Antibody design against an ABM domain-containing protein

Target, an ABM domain-containing protein from Hyphomicrobiales: MFIAMNRFKVVKGEEAAFETVWSSRKTRLDEMNGFIAFRLLKGPEKEDHTLYSSHTTWASKEDFTAWTKSDQFRESHRNAGQPRATPMYLGHPEFEGFETVLSEANPHLPRQAAE

Starting Fv, with heavy (HC) and light (LC) chains each numbered sequentially: VH: QVQLVQSGAEVKKPGSSVKVSCKASGYDFIFSYLHWVRQAPGQGLEWIGYIDILTDSTEYNQKFKDKATITADESTNTAYMELSSLRSEDTAVYYCARFGYDSSYWGQGTLVTVSS VL: DIQMTQSPSTLSASVGDRVTITCSASSSVVVVHWYQQKPGKAPKLLIYTTSKLQSGVPARFSGSGSGTEFTLTISSLQPDDFATYYCHQDYIYPWTFGQGTKVEVK

All structures and binding effects here are computed predictions, not measurements.

1. HC Y33→F + LC T49→F leaves predicted affinity about level with the starting design, our first template. In CDR-H1, F33 keeps target H92 but loses P93. In CDR-L2, F49 lies against target K9, D48 and H49, where threonine only grazes D48. Gains and losses may cancel, and neither mutation is kept.

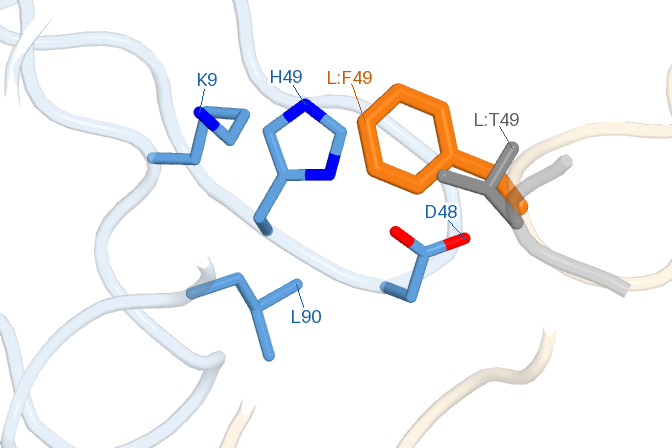
LC T49→F near target K9, D48 and H49, with the old side chain gray, the new one orange and target residues blue. These views use one predicted model apiece and draw its polar contacts as dashes; the text counts only contacts that most of the models share.

2. With HC T55→K + LC Y91→E, computed binding drops sharply. In the template, HC T55 meets target F73, and LC Y91 covers target V11, P87 and L90. The candidate cannot be placed reliably on the target. Charges probably suit these nonpolar patches poorly, but neither mutation can be singled out.

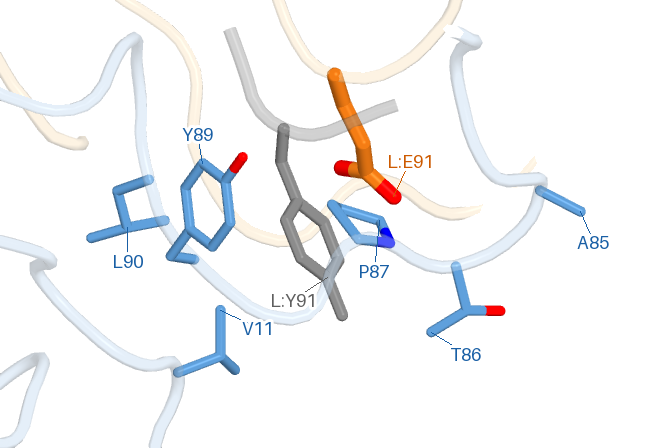
LC Y91→E with target V11, P87 and L90.

3. HC Y101→R makes little difference to predicted affinity. This CDR-H3 residue keeps its backbone hydrogen bond to target E94, but gives up tyrosine's contacts with target K9 and H49 and brings a positive charge near target R7. The contacts do not explain why this costs so little. Tyrosine stays.

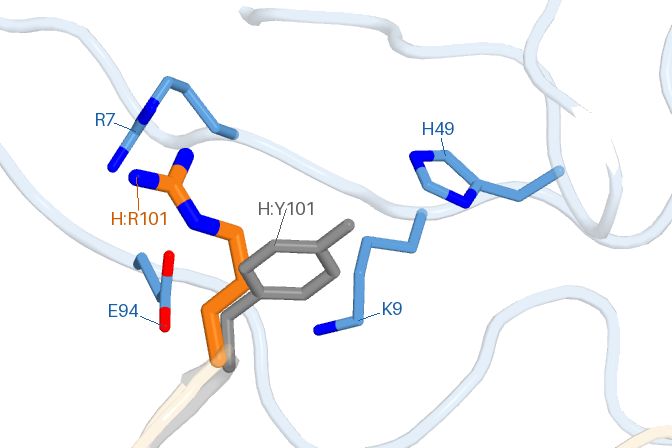
HC Y101→R with target R7, K9, H49 and E94.

4. After HC G100→A, computed binding is essentially unchanged. Like glycine, alanine only brushes target E94, so a methyl group seems too short to matter. The template stands.

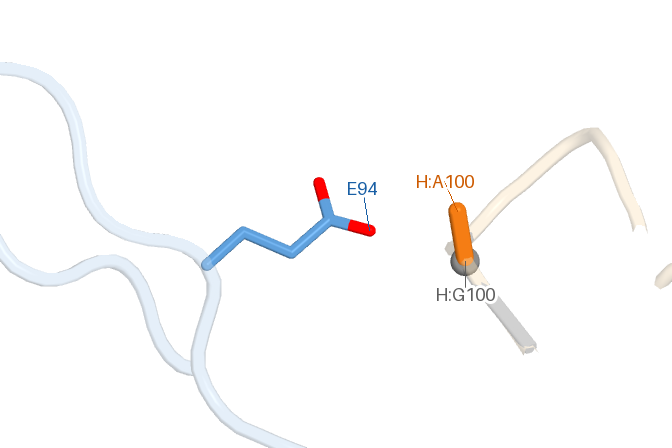
HC G100→A beside target E94.

5. LC D90→E raises predicted affinity and becomes the template. Both acids form a backbone-to-backbone hydrogen bond from CDR-L3 to target G91. Glutamate loses aspartate's additional contact with G91, while LC T49 settles against target D48. The longer side chain may shift the binder's loops favorably, though the contacts offer no clear explanation.

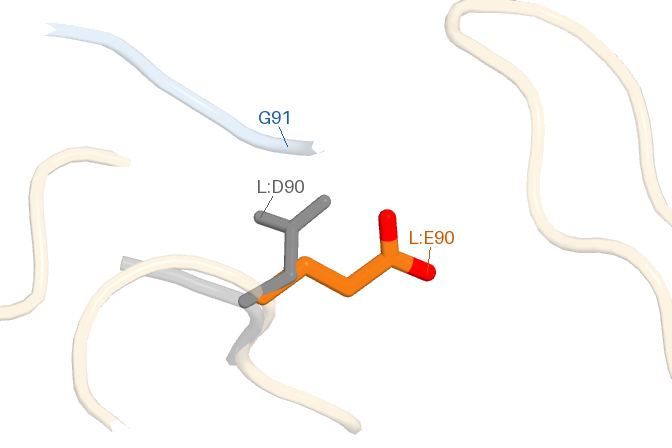
LC D90→E beside target G91.

6. HC F31→L + HC Y33→R sends computed binding far down. The template's F31 rests against target F64 and F95, and its Y33 against target H92 and P93. With both rings gone, no dependable binding arrangement emerges. This pair alone cannot show which substitution is responsible.

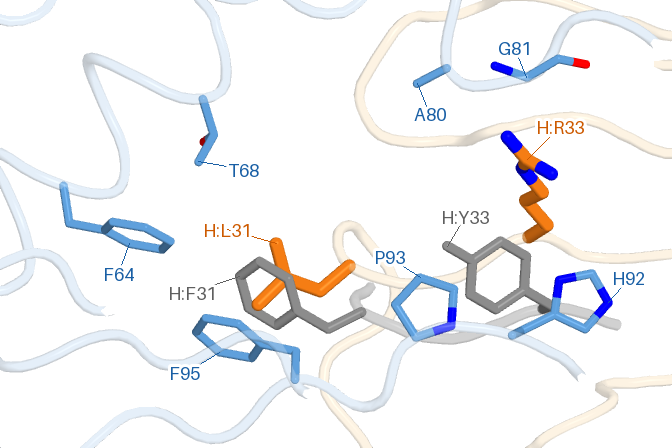
HC F31→L + HC Y33→R with target F64, H92, P93 and F95.

7. For HC F31→V + LC Y93→N, predicted affinity is lower. Valine still touches target F95 but no longer reaches F64, and asparagine loses tyrosine's faint contact with target H92. The lost aromatic packing at HC 31 is a plausible cause, although either mutation could contribute.

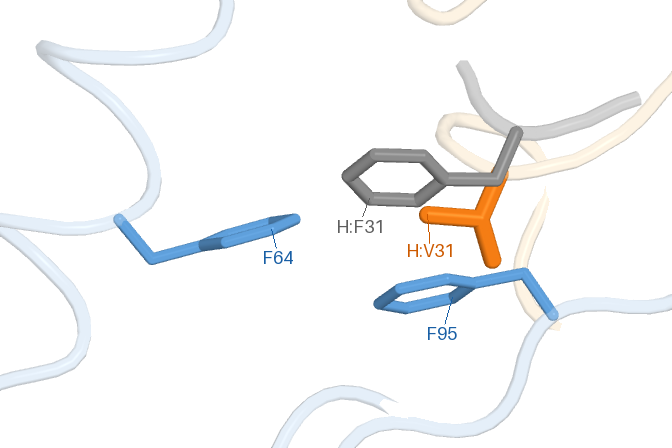
HC F31→V with target F64 and F95.

8. HC Y101→H brings computed binding up and is carried forward. Histidine keeps target K9 and the backbone bond to E94, leaves H49, and now lies against R7 and E94. It also hydrogen-bonds to the backbone of target H92, while LC T49 trades its contact with target D48 for a hydrogen bond to K9. The ring appears to fit more closely against the target's strands.

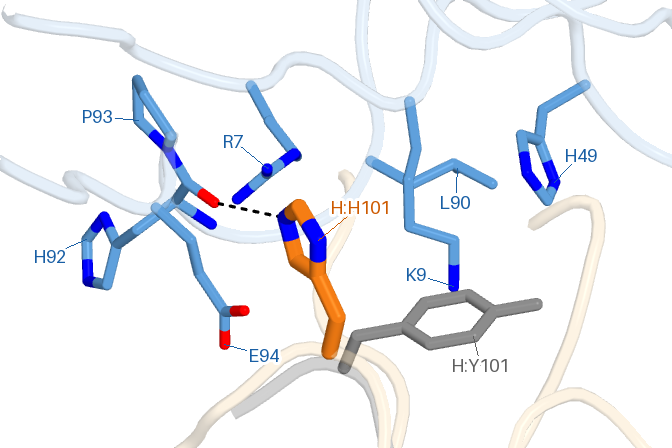
HC Y101→H with target R7, K9, H49, H92 and E94.

9. Predicted affinity holds steady with HC H101→F. Phenylalanine retains target R7, K9 and E94 and adds F8, but cannot hydrogen-bond to the H92 backbone. The bond from LC T49 to target K9 also disappears. Ring packing can apparently make up for these polar contacts. Histidine remains in the template.

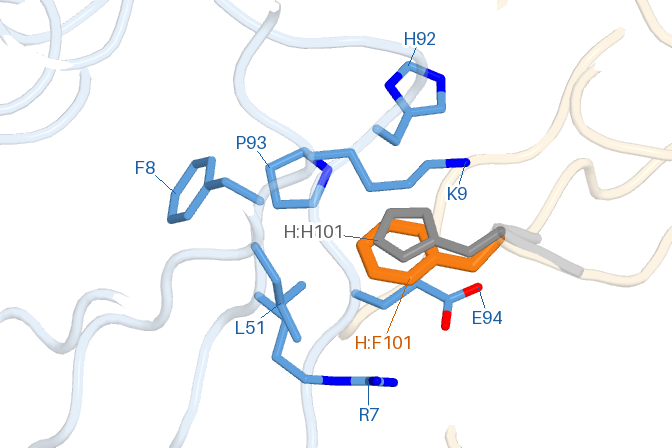
HC H101→F with target R7, F8, K9, H92 and E94.

10. With HC H101→Y + LC V30→W, predicted affinity is much lower. Tyrosine returns to target K9 and H49, giving up R7 and the H92 backbone bond. In CDR-L1, tryptophan keeps valine's contact with target V11 but loses L90. Undoing candidate 8 probably explains part of the drop, and tryptophan's bulk may add to it.

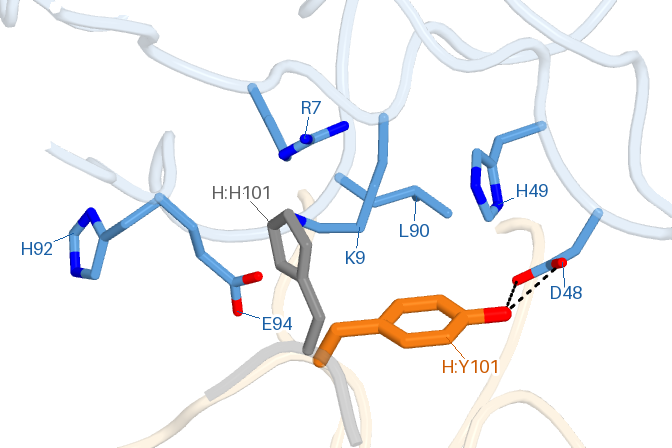
HC H101→Y with target R7, K9, H49, H92 and E94.

11. HC F31→Y has no appreciable effect on computed binding. Tyrosine meets target F64 and F95 just as phenylalanine does, suggesting that the ring does the work and the hydroxyl is merely tolerated. F31 stays.

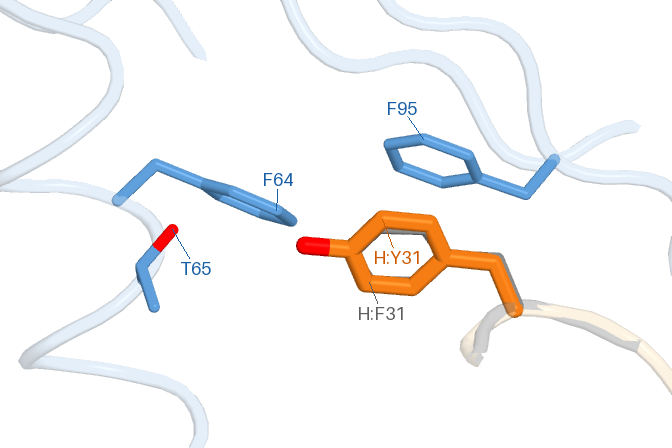
HC F31→Y with target F64 and F95.

12. Under LC E90→L, computed binding goes down. The backbone bond to target G91 survives, while the bond from LC T49 to target K9 is lost, though candidate 9 loses that too without an overall cost. Glutamate outperforms both aspartate and leucine, so length and polarity together may matter, perhaps by supporting the binder's own loops.

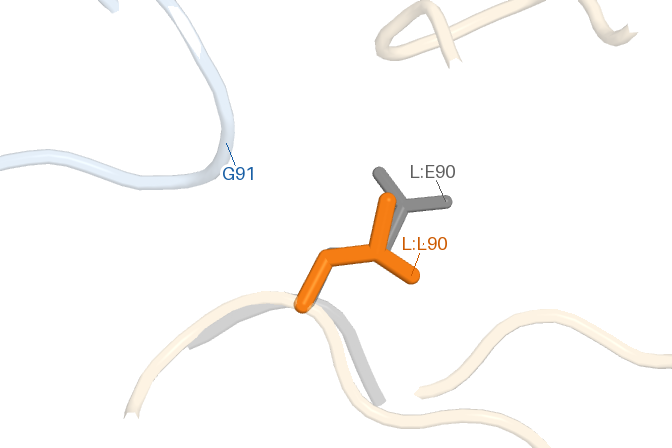
LC E90→L beside target G91.

13. HC Y33→R, now alone, makes predicted affinity far lower. Tyrosine's contacts with target H92 and P93 give way to a complex that cannot be modelled with confidence. Arginine seems a poor substitute for a ring against this loop, and could by itself account for candidate 6.

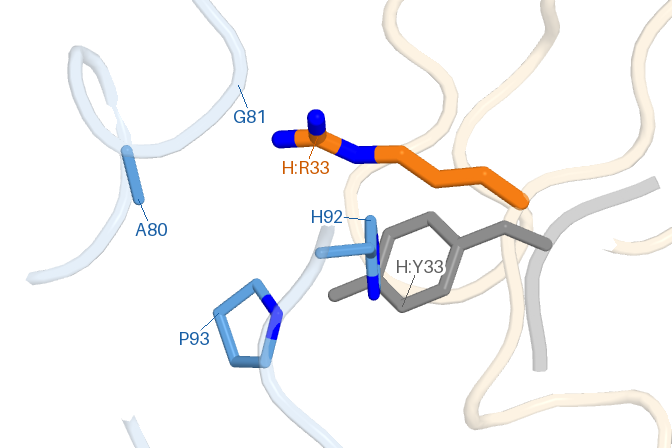
HC Y33→R with target H92 and P93.

14. With HC G100→K + HC H101→W, predicted affinity is higher, and both enter the template. Lysine lies against target E94, which glycine hardly reaches, and its charge may complement that acid. Tryptophan keeps histidine's contacts, including the bonds to target H92 and E94, and extends to F8 and L51. Its indole offers both a broad surface and a hydrogen-bond donor. Either mutation or both may drive the gain, which comes despite losing the bond from LC T49 to target K9.

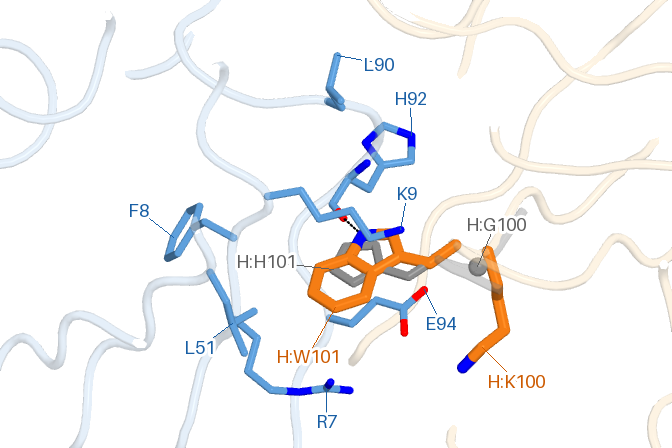
HC G100→K + HC H101→W with target R7, F8, K9, L51, H92 and E94.

15. Computed binding falls with HC F31→Q + HC Y33→K. Glutamine retains target F95 but loses F64, as valine does in candidate 7. Lysine still touches target H92, as tyrosine does. Losing either ring could explain the decline.

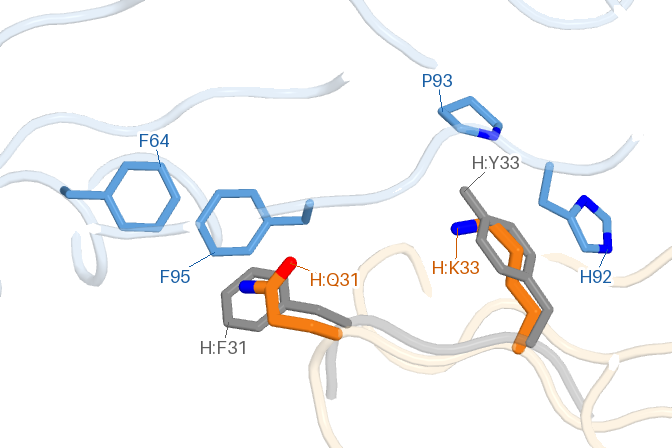
HC F31→Q + HC Y33→K with target F64, H92 and F95.

16. HC Y33→L lowers predicted affinity steeply. Leucine still contacts target H92, but nearby HC H35 loses both its hydrogen bond and its packing with that residue. Position 33 may therefore help hold H92 in place, and hydrophobicity alone seems insufficient. The milder drop in candidate 15, where the H35 bond survives, fits this reading.

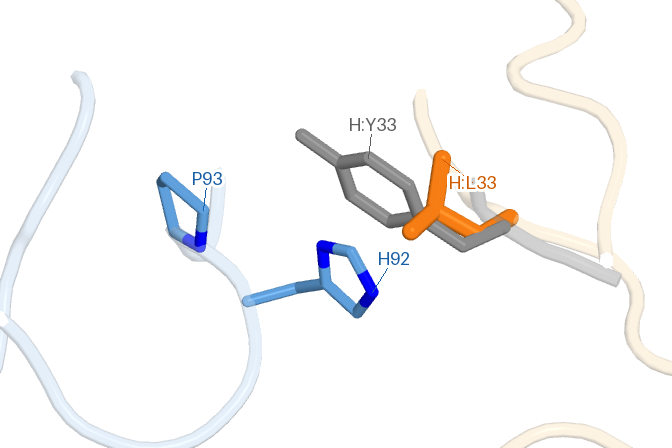
HC Y33→L with target H92 and P93.

17. LC T49→S leaves computed binding about where it is. Both side chains only skim target K9 and D48, so threonine's methyl appears to contribute little. The template is retained.

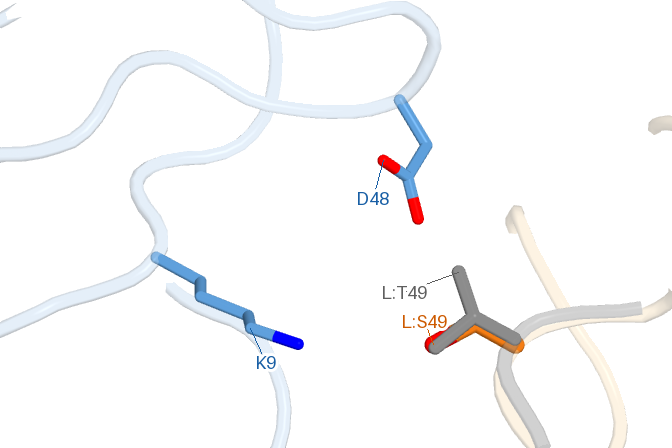
LC T49→S with target K9 and D48.

The best design is candidate 14, carrying LC D90→E + HC G100→K + HC Y101→W relative to the start, and its predicted affinity is far higher than the starting design's.

Final sequence: VH: QVQLVQSGAEVKKPGSSVKVSCKASGYDFIFSYLHWVRQAPGQGLEWIGYIDILTDSTEYNQKFKDKATITADESTNTAYMELSSLRSEDTAVYYCARFKWDSSYWGQGTLVTVSS VL: DIQMTQSPSTLSASVGDRVTITCSASSSVVVVHWYQQKPGKAPKLLIYTTSKLQSGVPARFSGSGSGTEFTLTISSLQPDDFATYYCHQEYIYPWTFGQGTKVEVK

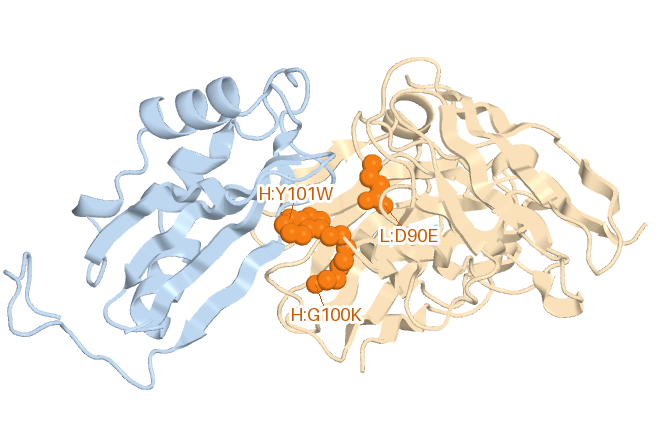
The whole final complex, with the target pale blue, the binder pale orange and side chains that differ from the start as orange spheres.

What does this target want? The predictions favor a binder that surrounds the loop residue H92 of the target with HC Y33, H35 and Y50 and LC W95. An aromatic ring appears best at HC 33, with the hydrogen bond from HC H35 preserved. HC 31 likewise favors phenylalanine or tyrosine, spanning target F64 and F95.

Along the target's strands, the predictions favor a ring at HC 101 that reaches R7, K9 and E94. Histidine and phenylalanine serve, and the best result pairs tryptophan with lysine at HC 100. LC 90 prefers glutamate, with its backbone bonded to target G91. LC V30 and Y91 cover the nonpolar patch around target L90, and HC L54 and T55 meet target F73, though none is tested alone. LC 49 appears tolerant.

The clearest things to avoid are arginine or leucine at HC 33 and leucine at LC 90, and tyrosine or arginine is a weaker choice at HC 101. Nonaromatic residues at HC 31, lysine at HC 33 or 55, glutamate at LC 91, asparagine at LC 93 and tryptophan at LC 30 also accompany lower predicted affinity, but the evidence against them comes only from paired mutations.